# A nanobody against a Blattabacterium NlpC/P60 family protein

The target is an NlpC/P60 family protein from Blattabacterium.

Target sequence: MEYKKKYERIFFRKKRNHSYNKKNSFHNSIIEKAKDYMYTPYKYGGNTKNGIDCSAFIKKIFASHKISLPRITSNQAKKGYFVPKKSIEKGDLLFFATGASKRKINHVGMVIHVDTHNIFFIHASTSNGVTISPFYQKYWNNRFITARRILYSS

Starting nanobody, numbered sequentially rather than by an antibody scheme: QVKLEESGGGLVQAGGSLRLSCAASERLSSLSVTAWFRQAPGAEREFVAVIIHLGDTTYYADSVKGRFTISRDNAKVTVYLQMNNLKREDTAVYFCAVVNYDSDSDRPPGKVYWGQGTQVTVSS

Predicted starting complex, target first:
């Protein structure tokens, strides 16, 4: 009787941890899919491993997990909910203005790592194709517009 | 200019181990990212592993997870790929690639530097 109650308490804690790990497993799975595209060449309007643009890349990796996102970057920036910079987590989308207009969102990436010193995101860059970049590099930090979190439940 | 020198490839029996090295010609910033890729004959280059130098955080392709380990030395100029329990499908030329970032630059992201590749052949 005592040992059964002890096992039930351990089982309940494992069940809670399992639910947390399932959510992390989902985000890790999207991130793993994103890494399959590492150094895919950039192509404006592209959507394949032969050439892909920033919003097509994000759309494609979320679609592999049954989450539909718009094709156009500025419309992607309206999905999910706003995330304050200090609250950015793995799987969040980061939106940038890299063109002549400092207000026009034209670039997107997905956070793959957060620590106390930097945030790293994966994105289809024009210079290197799909690559991992540090958010707090001056170039990216100066062009950041907003962060969005797409639904936690897949 | 960062130059990369890969070494440690060769012929190994299935189930065996190899350790690949990627030595950089200069110390890289803590913002740098180093990845290993491989390309089998007639196949597209595929991602193997990546290490984010800041915090030594690692990620792996599903096909190698649990068998391969990417790491850095204390001098921070060499990145390793420890390959255990090798299989015939691991046969490929292995390339390291580095992006070295300058945190103060307000210029486009740094360039990718590639090594020359090192052959890994897994025999039956």
């Amino acid at each position: 009787m005592e040992y059964k109650k002890k096992y039930e308490r351990i089982f309940f804690r494992k069940k809670r941890n399992h639910s947390y790990n399932k959510k992390n497993s989902f985000h890790n799975s999207i991130i793993e899919k994103a890494k399959d595209y590492m150094y895919t060449p950039y192509k404006y309007g592209g959507n394949t491993k032969n050439g892909i643009d920033c919003s097509a890349f994000i759309k494609k990796i979320f679609a592999s997990h049954k989450i539909s996102l718009p094709r156009i970057t500025s419309n992607q920036a309206k999905k999910g909910y706003f995330v304050p910079k200090k609250s950015i987590e793995k799987g969040d989308l980061l939106f940038f203005a890299t063109g002549a207009s400092k207000r026009k969102i034209n670039h997107v990436g997905m956070v793959i790592h957060v620590d106390t010193h930097n945030i790293f995101f994966i994105h289809a860059s024009t210079s290197n194709g799909v690559t991992i970049s540090p958010f707090y590099q001056k170039y990216w930090n100066n062009r950041f517009i907003t962060a969005r979190r797409i639904l936690y439940s897949s | 200019q960062v130059k990369l020198e890969e070494s440690g490839g060769g012929l190994v029996q299935a189930g065996g181990s190899l350790r690949l090295s990627c030595a950089a010609s200069e110390r890289l910033s803590s913002l740098s990212v180093t990845a290993w890729f491989r390309q089998a004959p007639g196949a597209e280059r595929e991602f193997v592993a990546v290490i984010i130098h800041l915090g030594d955080t690692t990620y792996y392709a599903d096909s190698v997870k649990g068998r391969f380990t990417i790491s850095r030395d204390n001098a921070k100029v060499t990145v390793y790929l420890q390959m255990n329990n090798l299989k015939r499908e691991d046969t490929a030329v292995y390339f390291c690639a580095v992006v070295n970032y300058d945190s103060d630059s307000d210029r486009p992201p740094g360039k990718v530097y590639w090594g020359q590749g090192t052959q890994v052949t897994v025999s039956s």

All structures and changes in binding here come from computation, not measurement.

## CDR2 and its partners

Can you tell how Val33→Ala + Ile52→Phe affects recognition of the target?

Prediction: Recognition suffers greatly, so the starting design remains the template, the best design so far. In it, Val33 rests against target Phe120 and Ile132, and Ile52 against target His113 and Phe120. The mutant has no reliable pose. Shrinking one side chain while enlarging the other may spoil the fit on this hydrophobic patch.

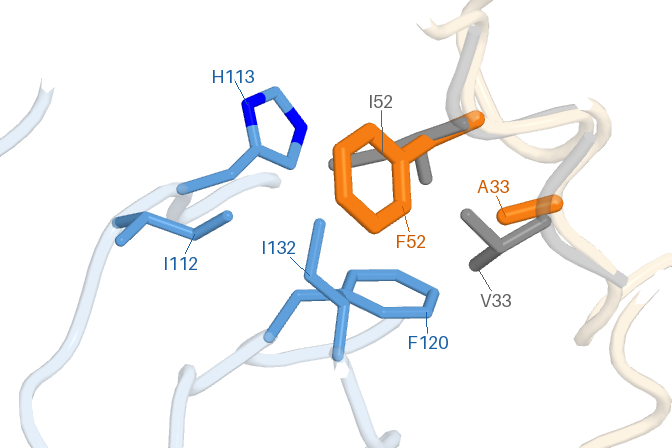
Ile52→Phe and Val33→Ala are overlaid on the template's pose near target Phe120 and Ile132, with old side chains gray, new ones orange and target residues blue. The close-ups each come from a single predicted structure, whose polar contacts are dashed; a bond that most other predictions lack is treated as absent in the text.

Is Val50→Leu + Leu54→Ile + Thr57→Asn + Asp106→Leu likely to strengthen binding?

Prediction: No, it probably weakens it. In the template, Val50 touches target Ile132, Leu54 meets target His117 and Phe120, and Thr57 meets target His113. Leucine cannot keep Asp106's salt bridge to target Arg143, but with four swaps and an uncertain pose, the cause stays open.

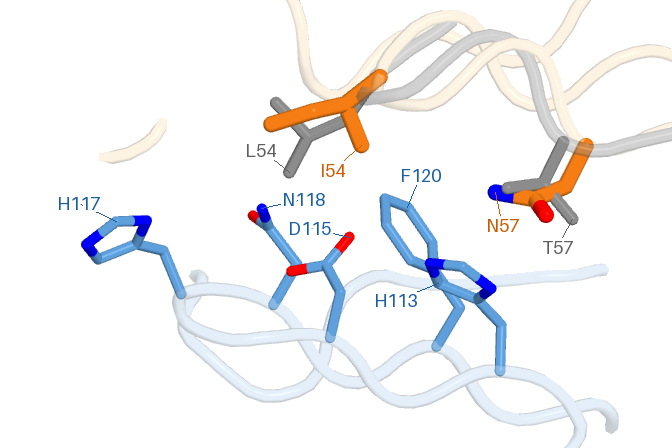
Leu54→Ile and Thr57→Asn are shown near target His113, His117 and Phe120.

Will Tyr59→Ala + Ser105→Asn let the binder engage the target more strongly?

Prediction: No, less strongly. Tyr59 lies against target Lys35 and hydrogen-bonds to the backbone of target Ile112, while Ser105 pairs with target Tyr139 backbone to backbone. The mutant cannot be placed reliably. Asparagine could keep a backbone bond, so losing the tyrosine's ring and hydroxyl seems the likelier cause.

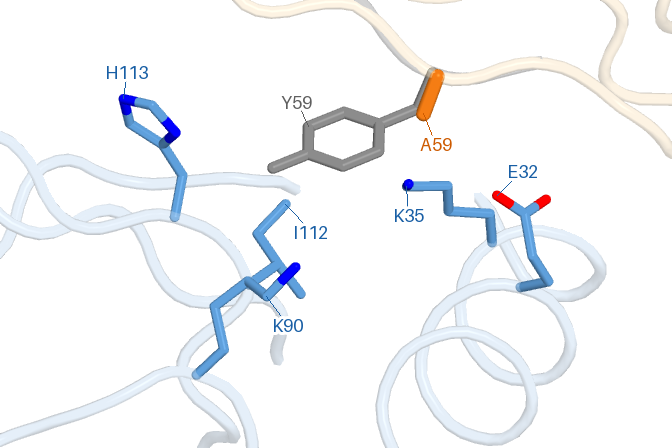
Tyr59→Ala is overlaid on the template's pose near target Lys35 and Ile112.

## CDR3 and the target's Ile132 to Arg143 stretch

Does Thr57→Phe + Ser103→Met + Asp104→Tyr + Asp106→Thr weaken or strengthen the binder's grip?

Prediction: It strengthens it, and this mutant becomes the template. The larger Phe57 keeps the contact with target His113 and adds target Asp115. Met103 preserves the backbone bond to target Lys138, which Tyr104, like the aspartate before it, only grazes. Thr106 still leans on that lysine but gives up the salt bridge to target Arg143.

Elsewhere, the backbones of binder Asp102 and Ser105 gain bonds to target Gln137, Leu54 trades target His117 for Asn118, and Val33 leaves target Phe120. Broader packing and the new bonds may outweigh the losses, though no swap can be credited alone.

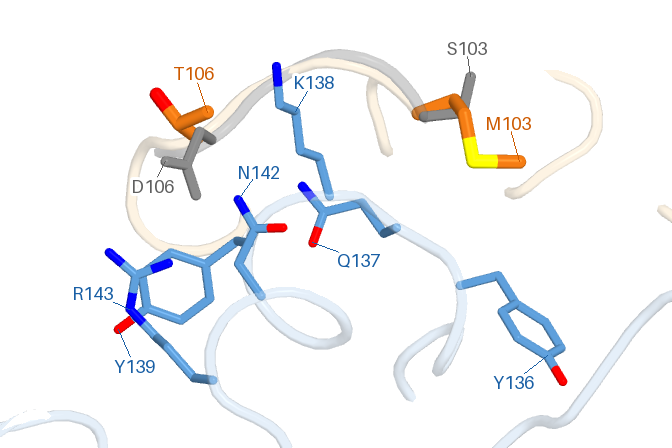
Asp106→Thr and Ser103→Met are shown near target Gln137, Lys138 and Arg143.

Does Tyr101→Gly + Tyr104→Gly improve recognition of the target?

Prediction: No, recognition worsens. Tyr101 covers target Ser133 and Pro134 and hydrogen-bonds to Ser133 and the Ile132 backbone, whereas Gly101 makes no lasting contact. Position 104 skims target Lys138 either way. Binder Met103 gains target Tyr136, but Ser105 loses its bond to target Gln137. Removing the ring at 101 probably matters most, and two glycines may also loosen the loop.

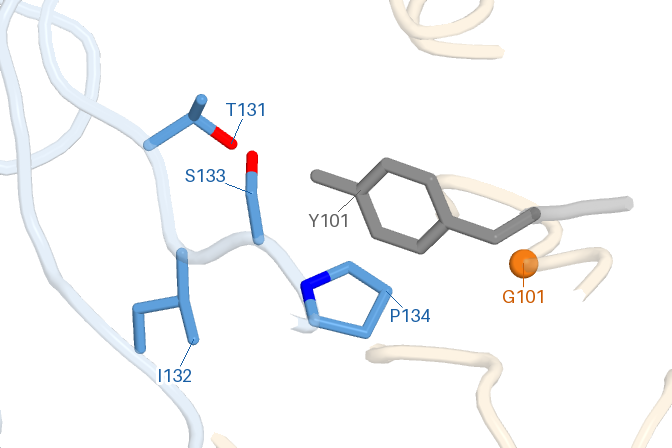
Tyr101→Gly is shown beside target Ile132, Ser133 and Pro134.

Is the Tyr104→Trp + Pro109→Phe mutant expected to keep, gain or lose binding?

Prediction: It is likely to lose a great deal, and its pose is uncertain. Tyr104 hardly reaches target Lys138, but Pro109 sits against target Tyr139 and Trp140. Proline both stacks well on aromatic rings and restrains the backbone, a combination phenylalanine may be unable to replace.

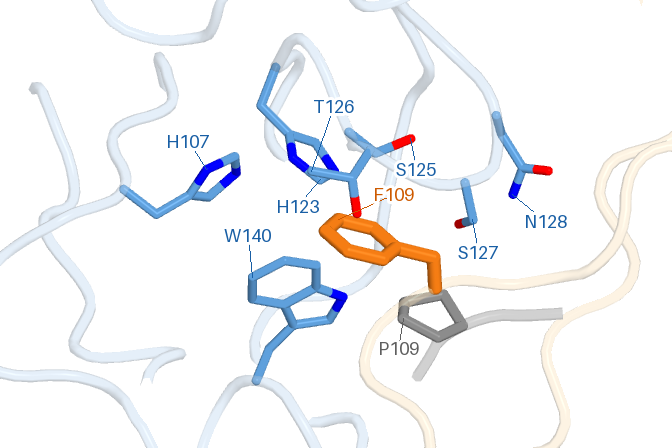
Pro109→Phe is overlaid on the template's pose near target Ser127, Asn128 and Trp140.

## Contacts across the three loops

What does Leu54→Thr + Phe57→Arg do to recognition?

Prediction: Recognition suffers badly, with no dependable pose. In the template, Leu54 touches target Asn118, and Phe57 spans target His113 and Asp115. Arginine might seem a good partner for that aspartate, but any such benefit is perhaps outweighed by giving up two hydrophobic side chains.

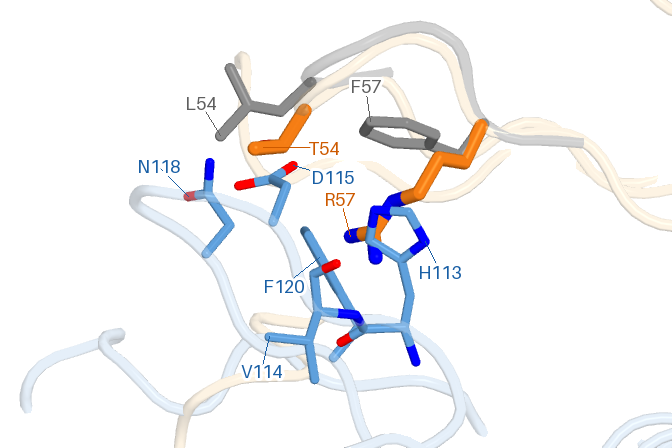
Leu54→Thr and Phe57→Arg are overlaid on the template's pose near target His113, Asp115 and Asn118.

Is Phe57→Thr + Val99→Ala + Tyr101→Asn + Tyr104→Asp likely to strengthen binding?

Prediction: No, it probably weakens it sharply. Positions 57 and 104 revert to their starting residues, Val99 shrinks where it met target Tyr39, and Tyr101 loses the ring that covered target Ser133 and Pro134. No trustworthy pose emerges, but so much lost packing could account for the drop.

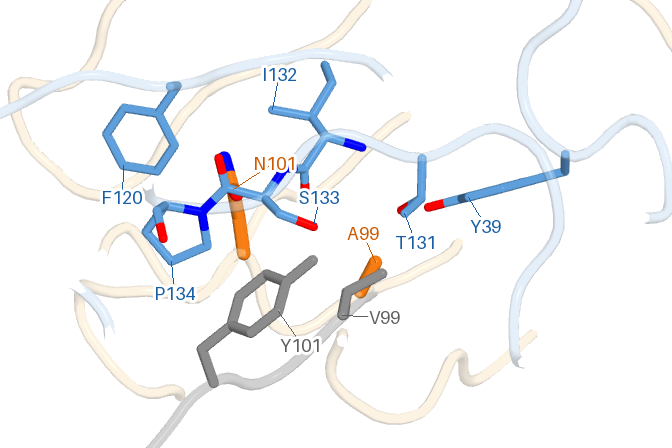
Tyr101→Asn and Val99→Ala are overlaid on the template's pose near target Tyr39, Ser133 and Pro134.

Will Ser32→Ala + Val112→Ile let the binder engage more strongly?

Prediction: Yes, more strongly, making this the new template. Binder position 32 has no persistent target contact before or after. Binder Val112 touches target Tyr39 and Asn128, while isoleucine here keeps only Asn128. Binder Leu54 also loses target Asn118, and Ser105 its bond to target Gln137. These contacts do not explain the gain.

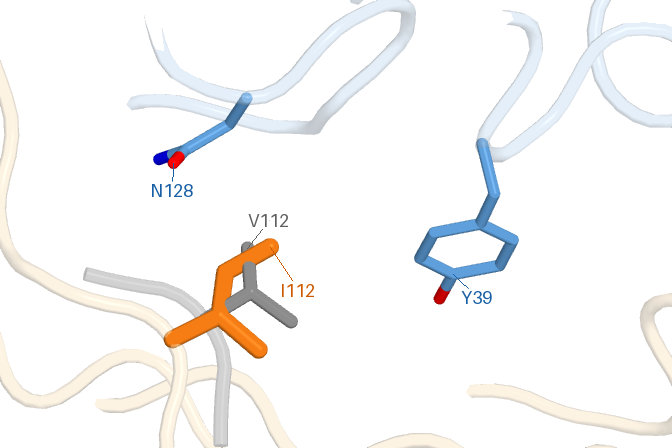
Val112→Ile is shown with target Tyr39 and Asn128.

Does Tyr59→Asp + Asp102→Ser + Thr106→Tyr + Pro109→Ser loosen or tighten the grip?

Prediction: It loosens it considerably, leaving the pose unresolved. In the template, Tyr59 nestles against target Ile31, Lys35 and Ile112, the Asp102 backbone bonds to target Gln137, Thr106 meets target Lys138, and Pro109 meets target Tyr139 and Trp140. Small polar residues at 59 and 109 plausibly strip packing from two separate patches.

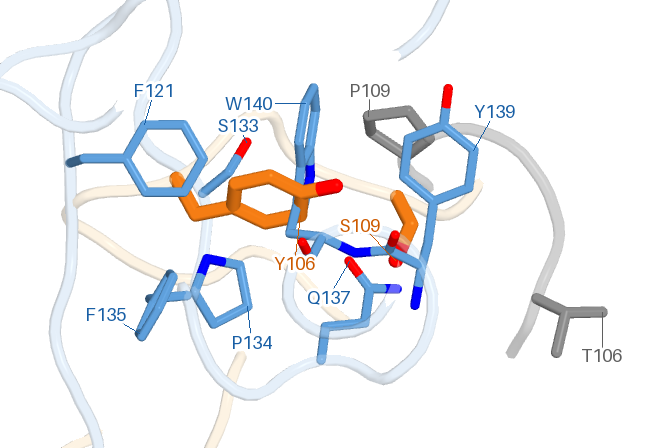
Thr106→Tyr and Pro109→Ser are overlaid on the template's pose near target Gln137, Tyr139 and Trp140.

## CDR3 around target Gln137 and Tyr139

Does Asp102→Asn + Pro108→Ser confer better recognition?

Prediction: Yes, recognition improves, and both swaps pass into the template. Asn102 sheds a negative charge and retains the backbone bond to target Gln137. Pro108 rested on target Tyr139, whereas serine only brushes it and Gln137. Binder Tyr101, Met103 and Tyr104 now pack against target Ile132, Tyr136 and Lys138 respectively, which suggests that the loop as a whole settles more closely.

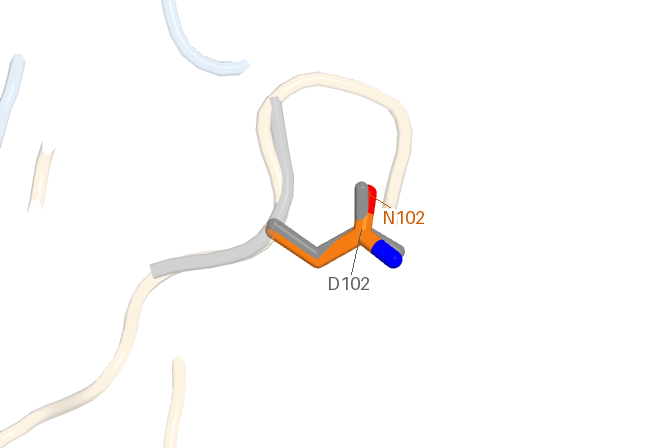
Asp102→Asn is shown, with no target residue near enough to draw.

Should Met103→Glu + Ser108→Trp + Pro109→Asn + Lys111→Thr keep, gain or lose binding?

Prediction: It is likely to lose heavily. Trp108 does gain packing on target Ser127, Asn128 and Tyr139. However, Asn109 lacks the proline's contacts with target Tyr139 and Trp140 and its backbone bond to Gln137. Glu103 keeps the backbone bond to target Lys138 but leaves Tyr136, and Thr111 loses a faint touch on target Asn128. Binder Tyr104 and Ile112 lose contacts too, so the tryptophan's gains may come with a disturbed loop.

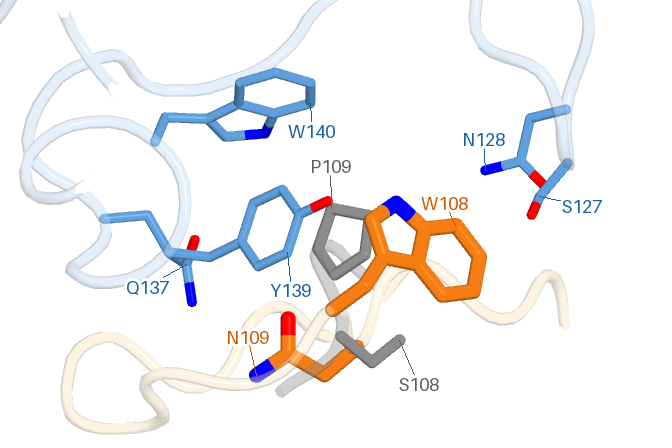
Ser108→Trp and Pro109→Asn are shown near target Asn128, Tyr139 and Trp140.

How does Tyr101→Thr + Thr106→Ile + Pro109→Ser + Gly110→Leu affect recognition?

Prediction: Recognition suffers severely, and the mutant finds no convincing pose. The template's Thr106 and Gly110 make backbone bonds to target Arg143 and Asn128 respectively, which bulkier residues might strain. Tyr101 and Pro109 also vanish from their sites on target Pro134 and Trp140, so several causes are possible.

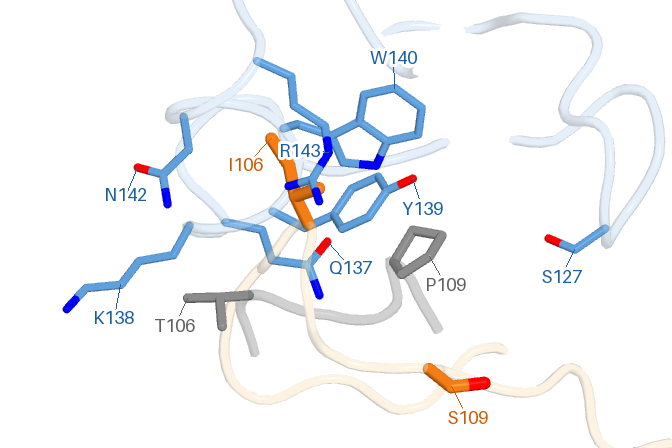
Thr106→Ile and Pro109→Ser are overlaid on the template's pose near target Lys138, Trp140 and Arg143.

## The target's Lys35 and Phe120 patches

Is Tyr59→Glu + Ser108→Phe likely to strengthen binding?

Prediction: No, it probably weakens it greatly. Glutamate could in principle pair with target Lys35, but it lacks the ring and hydroxyl with which Tyr59 engages that lysine and target Ile112. Phe108 adds bulk where serine only skimmed target Gln137 and Tyr139. Without a reliable pose, either swap could be responsible.

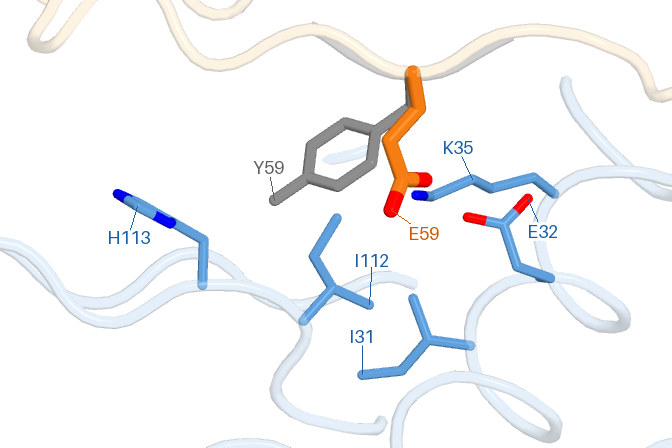
Tyr59→Glu is overlaid on the template's pose near target Glu32, Lys35 and Ile112.

Will Leu31→Thr + Ile52→Phe let the binder engage more strongly?

Prediction: No, far less strongly. Leu31 rests on target Pro134, whereas threonine merely grazes target Asn118 and Phe120. Phe52 keeps the isoleucine's contacts with target Phe120 and Ile132 and adds target Ile112. Binder Met103 gains contacts, but Val33 and Val50 both lose target Ile132, hinting that the larger ring displaces its neighbours.

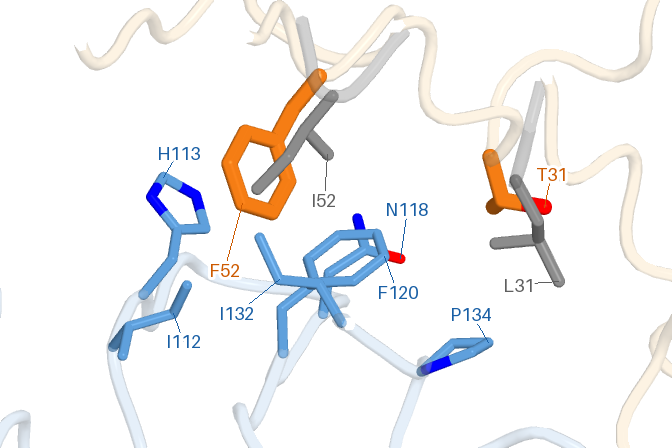
Ile52→Phe and Leu31→Thr are shown near target Phe120, Ile132 and Pro134.

## What this target wants

The best design carries Ser32→Ala + Thr57→Phe + Asp102→Asn + Ser103→Met + Asp104→Tyr + Asp106→Thr + Pro108→Ser + Val112→Ile. It is predicted to bind far better than the starting design, with moderate confidence in the modelled interface.

Final sequence: QVKLEESGGGLVQAGGSLRLSCAASERLSSLAVTAWFRQAPGAEREFVAVIIHLGDFTYYADSVKGRFTISRDNAKVTVYLQMNNLKREDTAVYFCAVVNYNMYSTRSPGKIYWGQGTQVTVSS

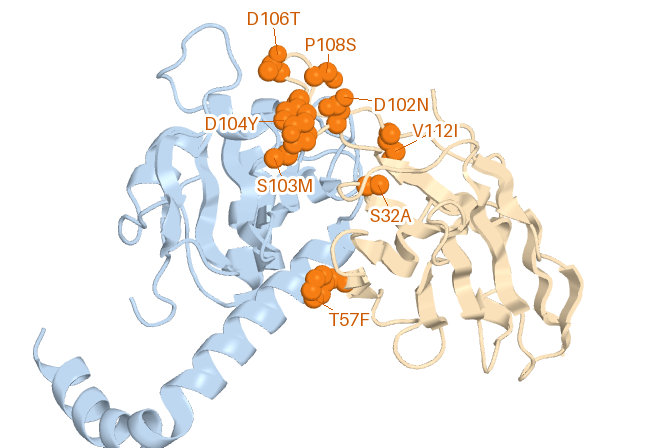
The final complex shows the target in pale blue, the binder in pale orange and the side chains changed from the start as orange spheres.

The predictions favor aliphatic side chains at binder positions 31, 33, 50, 52 and 54, covering target Phe120, Ile132 and Pro134, with phenylalanine at 57 against target His113. They favor tyrosines at 59 and 101, which combine packing with hydrogen bonds, and proline at 109 against target Tyr139 and Trp140. Framework Phe37, Phe47 and Trp114, never varied, cover target Lys35, Met38 and Tyr39.

CDR3 holds target Asn128, Gln137, Lys138, Tyr139 and Arg143 through backbone bonds, and the favored loop has uncharged residues from 102 to 106. The predictions argue against replacing Tyr59, Tyr101 or Pro109, against phenylalanine at 52, and against large aromatic rings at 108. Because swaps always come in groups, these preferences are inferred from combinations.